The target is a DUF6303 family protein from Streptomyces, or possibly one domain of it: MATKFKAQVSRSTVTGCWRLYVVLFGVPASQWPECDLNPGPEVPSVQARSRALNALGYVFTDGAEWQWAEACSLPDDLDSPVCLFATAEVQEATG

The starting design is a minibinder of 64 residues: SRFIFFRLSLEFLEKLSPDELDSLAKELEEIAEEAKEDGNEDFARIISILISLIPFVIKENKDR

The site is mostly a face of β-strands with loops at its edges. The binder's third helix lies across the target's Gln8, Tyr21, Trp32 and Phe85 and ends near Thr13 and Arg19. Its second helix meets the target's Phe25, and its first meets Pro75. All effects on binding are estimated from modelled structures, and none has been tested by experiment. Each step makes replacements in the best design so far, called the reference, and is compared with it.

What happens when the third helix takes F56Y and E60R together? The modelled interface deteriorates sharply. In the reference, the binder's Phe56 rests on the target's Ser10 and Cys83, while its Glu60 hydrogen-bonds to Thr13 and forms a salt bridge with Arg19. The variant has no reliable predicted placement, so its contacts cannot be read and neither replacement can be singled out.

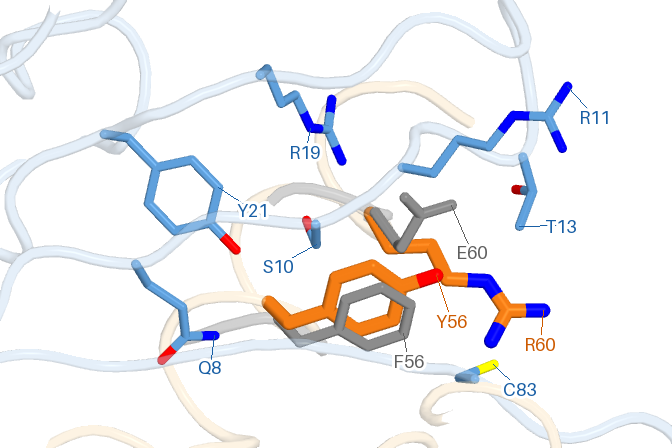
F56Y and E60R, laid onto the earlier design's pose near the target's Ser10, Thr13, Arg19 and Cys83, with old side chains gray, new ones orange and target residues blue. Throughout, dashed lines are the polar contacts of just the one model drawn; the text follows the consensus of the predictions, so the two can differ.

How does F56N fare on its own? The modelled interface deteriorates. The binder's Asn56 makes a hydrogen bond to the target's Ser10 but gives up the ring's packing against Ser10 and Cys83, and the binder's Arg7 loses its salt bridge to Asp76. A small amide probably cannot make up for the surface that phenylalanine covers.

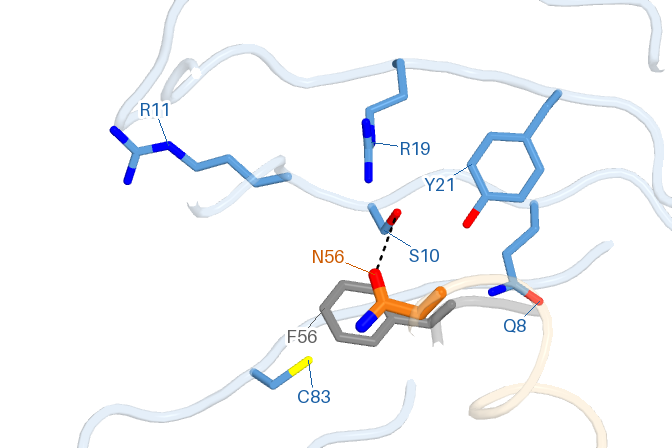
F56N beside the target's Gln8, Ser10 and Cys83.

What about S52N with K59M, both in the third helix? The modelled interface improves, and this pair enters the reference. The binder's Asn52 keeps serine's backbone hydrogen bond to the target's Gln8 and its contact with Phe85, and adds hydrogen bonds to Lys6 and Thr87. The binder's Met59 gives up lysine's salt bridge to Glu34 and hydrogen bond to Ala29, but stays against Tyr21 and Trp32 and now engages Arg19. Both the amide's longer reach and a nonpolar chain among aromatic rings are plausible benefits, which this step cannot separate.

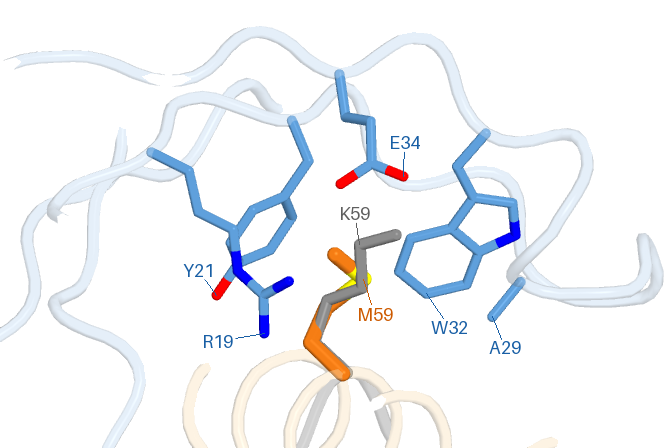
K59M among the target's Arg19, Tyr21, Trp32 and Glu34.

What does removing a charge with E60Q do? The modelled interface improves, so Gln60 is carried forward. The binder's Glu60 is hydrogen-bonded to the target's Thr13, whereas glutamine here only grazes Arg11, Thr13, Arg19 and Cys83. Nearby, the binder's Phe56 gains contact with Phe85 and a backbone hydrogen bond to Gln8. The contacts at position 60 do not explain the gain, though a neutral amide may cost less to take out of water than a carboxylate.

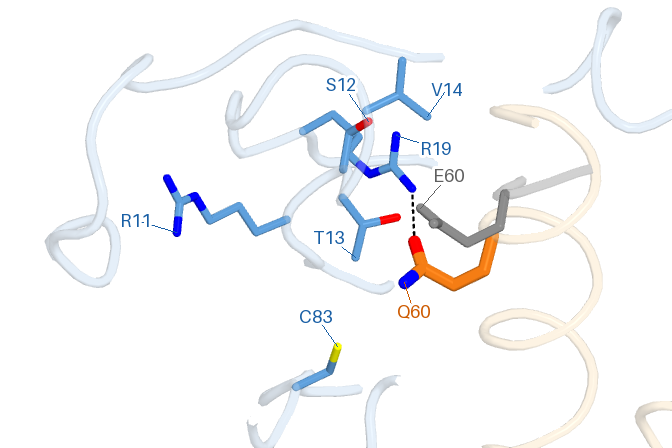
E60Q near the target's Arg11, Thr13 and Arg19.

How do the first two helices respond to L10A and K26E? The modelled interface is essentially unchanged, and the reference stays. The binder's Leu10 lies against the target's Ala71 and Pro75, while alanine only brushes Pro75. The binder's Lys26 touches Phe25, while glutamate finds no lasting partner. Those contacts appear dispensable, at least in this combination.

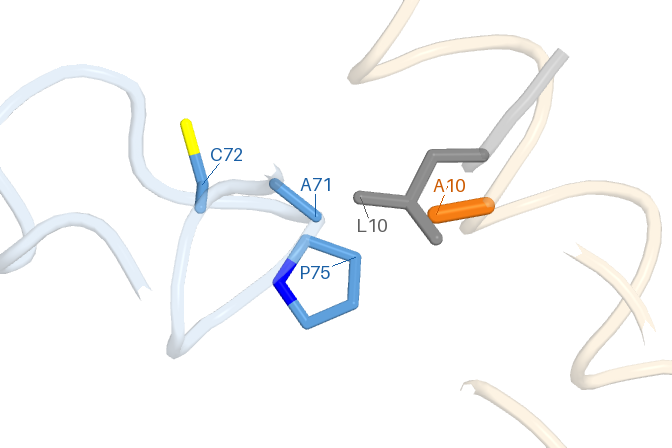
L10A next to the target's Ala71, Cys72 and Pro75.

What follows from P55F, which puts an aromatic ring in the third helix? The modelled interface holds about level, and the replacement is not kept. The binder's Pro55 sits against the target's Gln8, Val23, Phe25 and Trp32. Phenylalanine keeps Val23 and Phe25 and reaches Lys6, but leaves Gln8 and Trp32, which looks like an even trade.

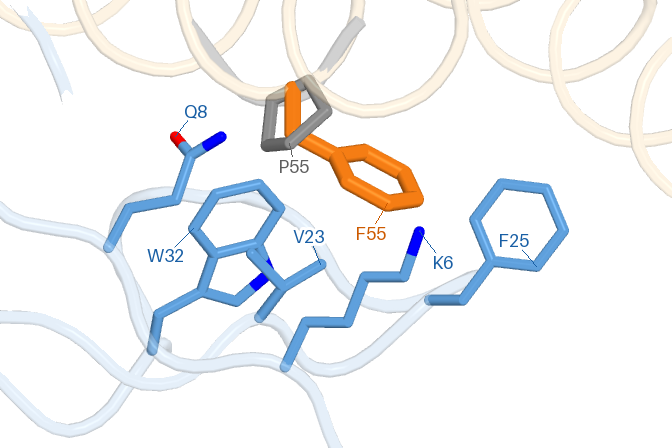
P55F amid the target's Lys6, Gln8, Val23, Phe25 and Trp32.

What if M59K restores the original lysine? The modelled interface deteriorates severely. Like methionine, the binder's Lys59 lies along the target's Arg19, Tyr21 and Trp32, and it even recovers the salt bridge to Glu34. Farther off, the binder's Leu10 and Glu14 leave Pro75, and its Glu29 leaves Phe25. This single replacement shows that methionine matters to the prediction, perhaps because sheltering a positive charge among rings and beside Arg19 costs more than the salt bridge repays.

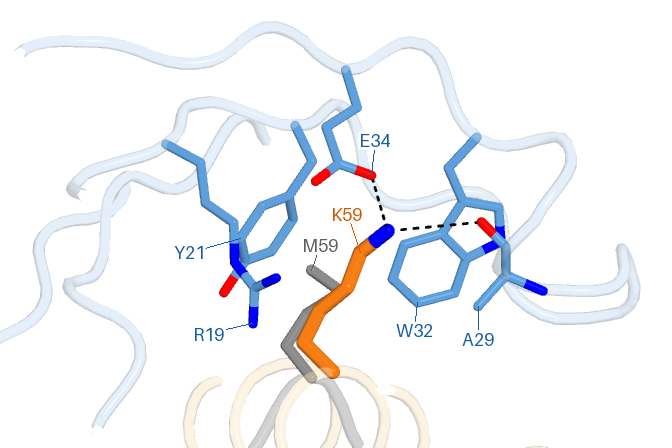
M59K with the target's Arg19, Tyr21, Trp32 and Glu34.

And M59Q, combined with R64M at the binder's tail? Here the modelled interface deteriorates by a wide margin. The binder's Gln59 hydrogen-bonds to the target's Arg19 and touches Tyr21, but no longer covers Trp32. Binder residue 64 only skims Val14 in either form. The lost nonpolar packing at 59 is the likelier cause, in keeping with the lysine result, although R64M may contribute.

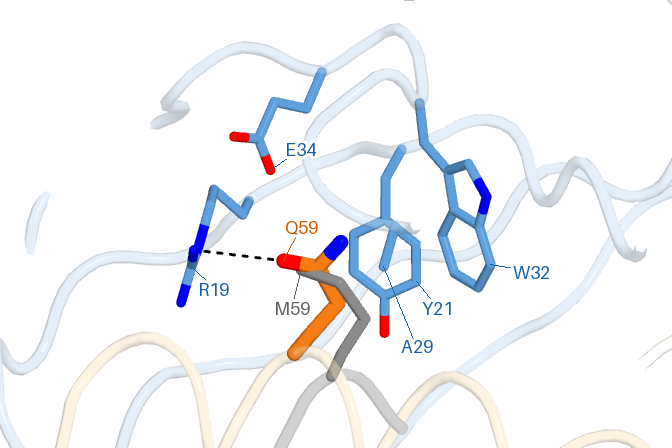
M59Q near the target's Arg19, Tyr21 and Trp32.

How does a branched aliphatic side chain fare in P55I? The modelled interface improves, and Ile55 joins the reference. Compared with proline, the binder's isoleucine retains the target's Gln8, Val23 and Phe25, releases Trp32 and adds Lys6. It also restores the backbone NH that proline lacks, but so does phenylalanine, which brings no gain. Shape is therefore the more likely reason, since isoleucine reaches Lys6 without leaving Gln8.

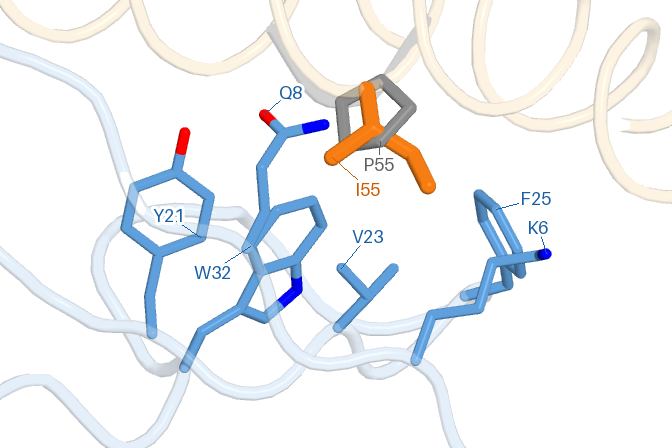
P55I against the target's Lys6, Gln8, Val23 and Phe25.

What comes of Q60D with K62W, near the end of the third helix? The modelled interface deteriorates greatly. In the current reference, the binder's Gln60 hydrogen-bonds to the target's Thr13 and to the backbone of Arg11, and aspartate holds only Thr13. The binder's Trp62 lies on Ala29 and Ser30 as lysine does, but cannot form lysine's salt bridge to Glu34. Either the acid at 60 or the missing charge at 62 could be responsible.

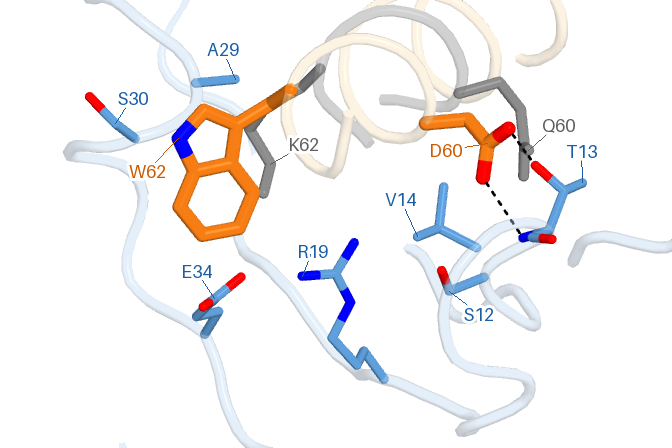
Q60D and K62W near the target's Thr13, Ala29, Ser30 and Glu34.

What is the effect of F3V together with Q60E? Again the modelled interface deteriorates steeply. The binder's Phe3 has no persistent contact, and valine only just reaches the target's Glu70. The binder's Glu60 bonds to Thr13 and forms a salt bridge with Arg19, but loses the Arg11 backbone. F3V could affect the binder's own fold, yet the earlier gain from E60Q alone points to the acid as a liability, even when it has a positive partner.

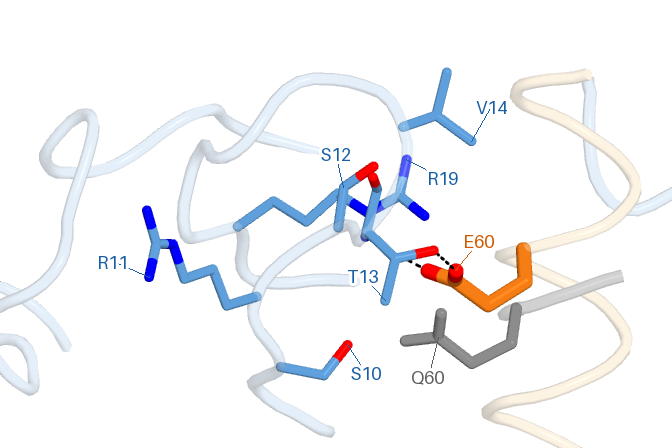
Q60E beside the target's Arg11, Thr13 and Arg19.

Does R7M in the first helix make a difference? The modelled interface stays much the same, as does the reference. The binder's Arg7 no longer has a regular partner on the target, and methionine finds none. The binder's Ser48 gains a hydrogen bond to the target's Lys6, without evident benefit.

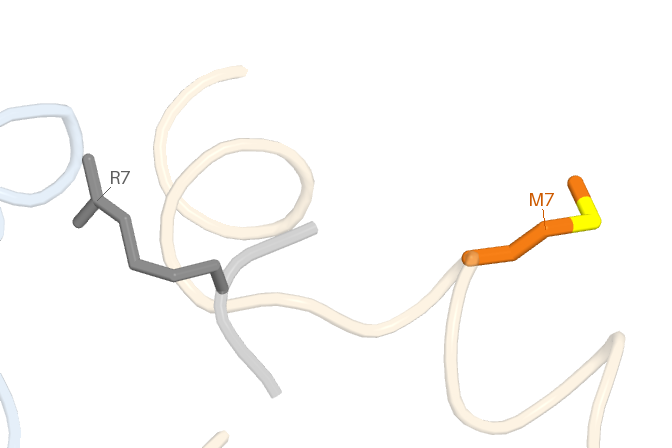
R7M, with the old binder laid onto the new pose and no target residue close enough to be drawn.

What about L10M, one turn along that helix? There is no real change in the modelled interface, and leucine remains. The binder's Met10 keeps leucine's contact with the target's Pro75 and extends to Ala71. Taken with the alanine variant, this suggests that side-chain size matters little at this edge.

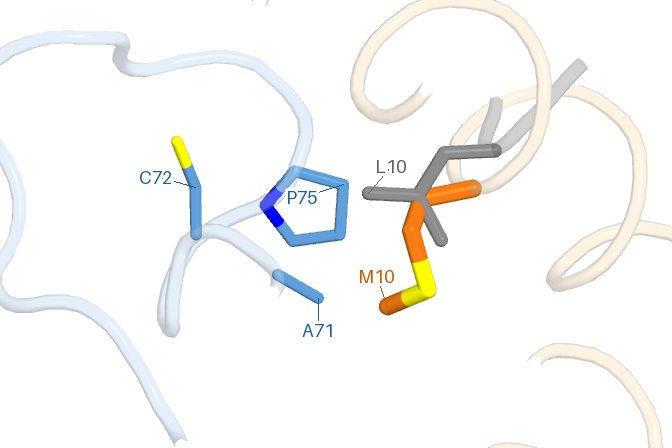
L10M alongside the target's Ala71, Cys72 and Pro75.

Where do E29I and Q60K take the design? The modelled interface is about where it was, so neither is adopted. The binder's Ile29 touches the target's Phe25 just as glutamate does. The binder's Lys60 exchanges the bonds to Arg11 and Thr13 for one to the backbone of Ser73. Unless the replacements offset each other, position 60 seems to tolerate a positive charge, and glutamine's particular hydrogen bonds are not essential.

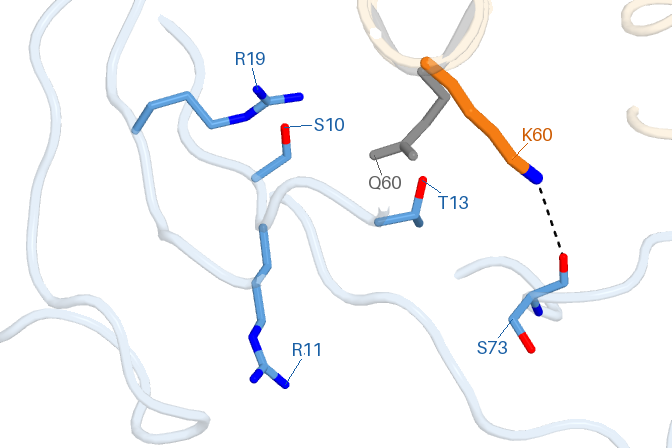
Q60K with the target's Arg11, Thr13, Arg19 and Ser73.

How does Q60E behave when paired with K62L? The modelled interface deteriorates heavily. The binder's Glu60 contacts the target's Ser12 and Thr13 but misses the Arg11 backbone. Its Leu62 still lies on Ala29 and Ser30, without the salt bridge to Glu34. The result fits the pattern for acids at 60, and for that very reason leaves the worth of Lys62 unsettled.

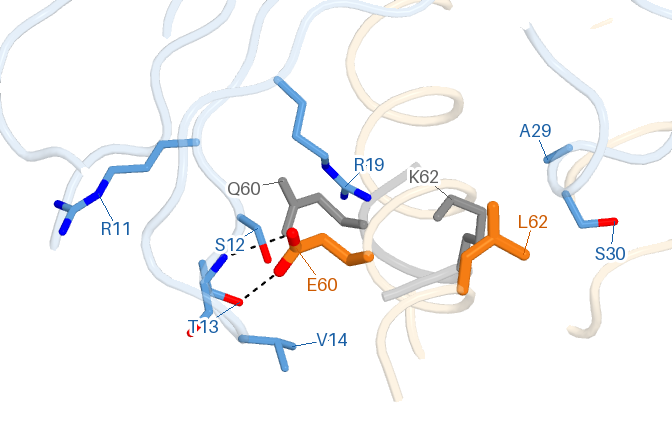
Q60E and K62L near the target's Ser12, Thr13, Ala29 and Ser30.

What happens when R7I and E29M make two charged positions nonpolar? The modelled interface hardly moves, and the reference is retained. The binder's Ile7 reaches the target's Leu78, where arginine has no stable contact, and its Met29 takes over glutamate's place against Phe25. Added hydrophobicity at these peripheral positions appears to bring little.

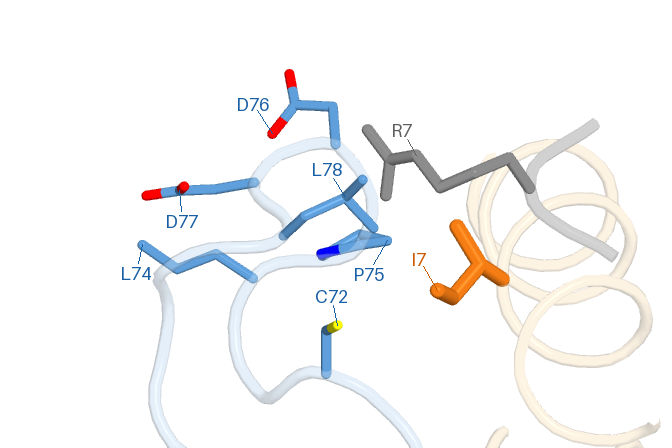
R7I near the target's Pro75, Asp76 and Leu78.

What do D22E and K26L do in the second helix? The modelled interface improves, and both pass into the reference. The binder's Asp22 touches the target's Phe25 and hydrogen-bonds to the backbone of Gly26. The longer glutamate instead rests on Pro28 and bonds to the backbone of Ala29. The binder's Leu26 replaces lysine against Phe25, a natural match for an aromatic ring, and its Ile51 now meets that ring as Ile55 leaves Phe25 and Lys6. The pair may seat this target loop better, but neither replacement is tried alone.

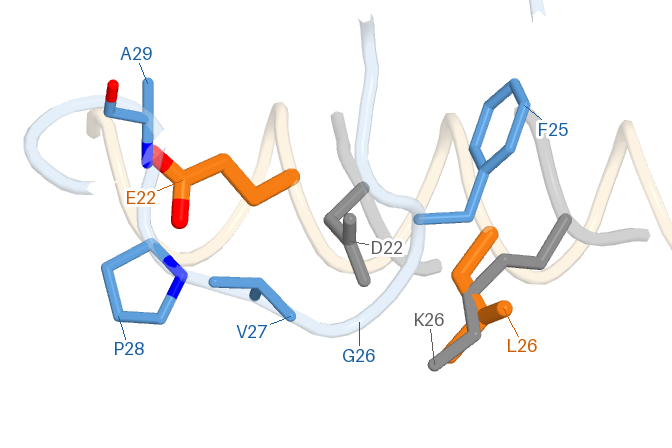
D22E and K26L along the target's Phe25, Gly26, Pro28 and Ala29.

What results from the modest changes L26I and I58V? The modelled interface deteriorates, so both are dropped. The binder's Ile26 still touches the target's Phe25, and its Val58 still touches Trp32. However, the binder's Glu22 shifts from Pro28 and Ala29 back to Gly26, and its Ile51 yields Phe25 to Ile55. Different branching at 26 or a shorter chain at 58 may disturb the fit around the loop.

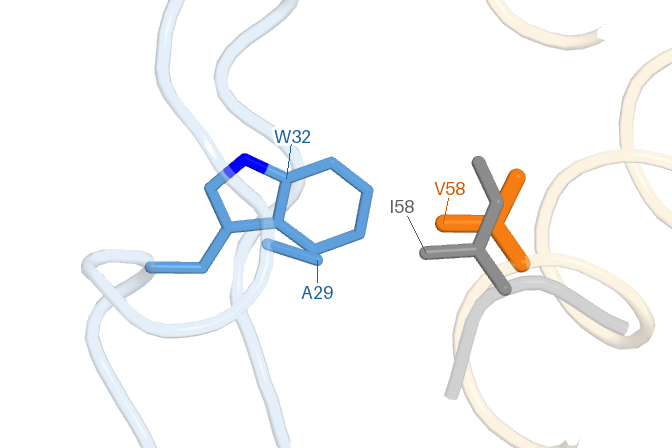
I58V near the target's Ala29 and Trp32.

The best design overall carries D22E, K26L, S52N, P55I, K59M and E60Q. Its modelled interface is confidently predicted and greatly improved over the start: SRFIFFRLSLEFLEKLSPDELESLALELEEIAEEAKEDGNEDFARIISILINLIIFVIMQNKDR

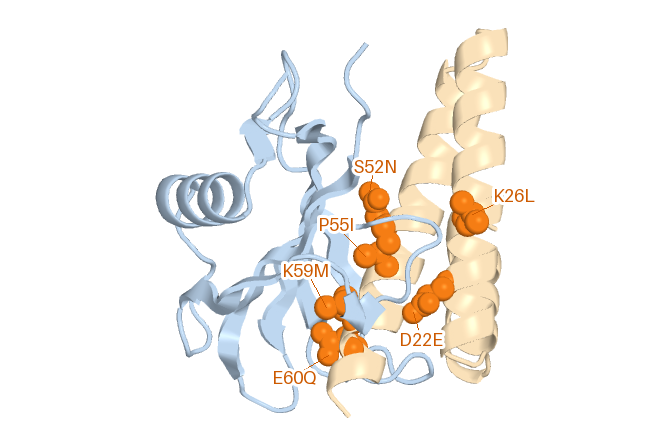
The whole final complex, with the target pale blue, the binder pale orange and the side chains that differ from the start as orange spheres.

So what does this target want from a binder? The predictions favor a third helix that lays nonpolar side chains on the target's strands: isoleucine at 55 against Gln8 and Val23, phenylalanine at 56 against Ser10, Cys83 and Phe85, and methionine at 59 against Tyr21 and Trp32. They also favor a neutral glutamine at 60, near Arg11 and Thr13. With less certainty, because the evidence comes from paired replacements, they favor the binder's Asn52 by the target's Lys6 and Thr87, Ile58 on Trp32, and Glu22 and Leu26 around the loop bearing Phe25. Binder positions 7, 10 and 29 look permissive.

The predictions disfavor an acid at binder position 60, lysine and probably glutamine at 59, and a small polar residue at 56. At those positions, a new hydrogen bond or salt bridge is not expected to repay lost packing or a poorly placed charge.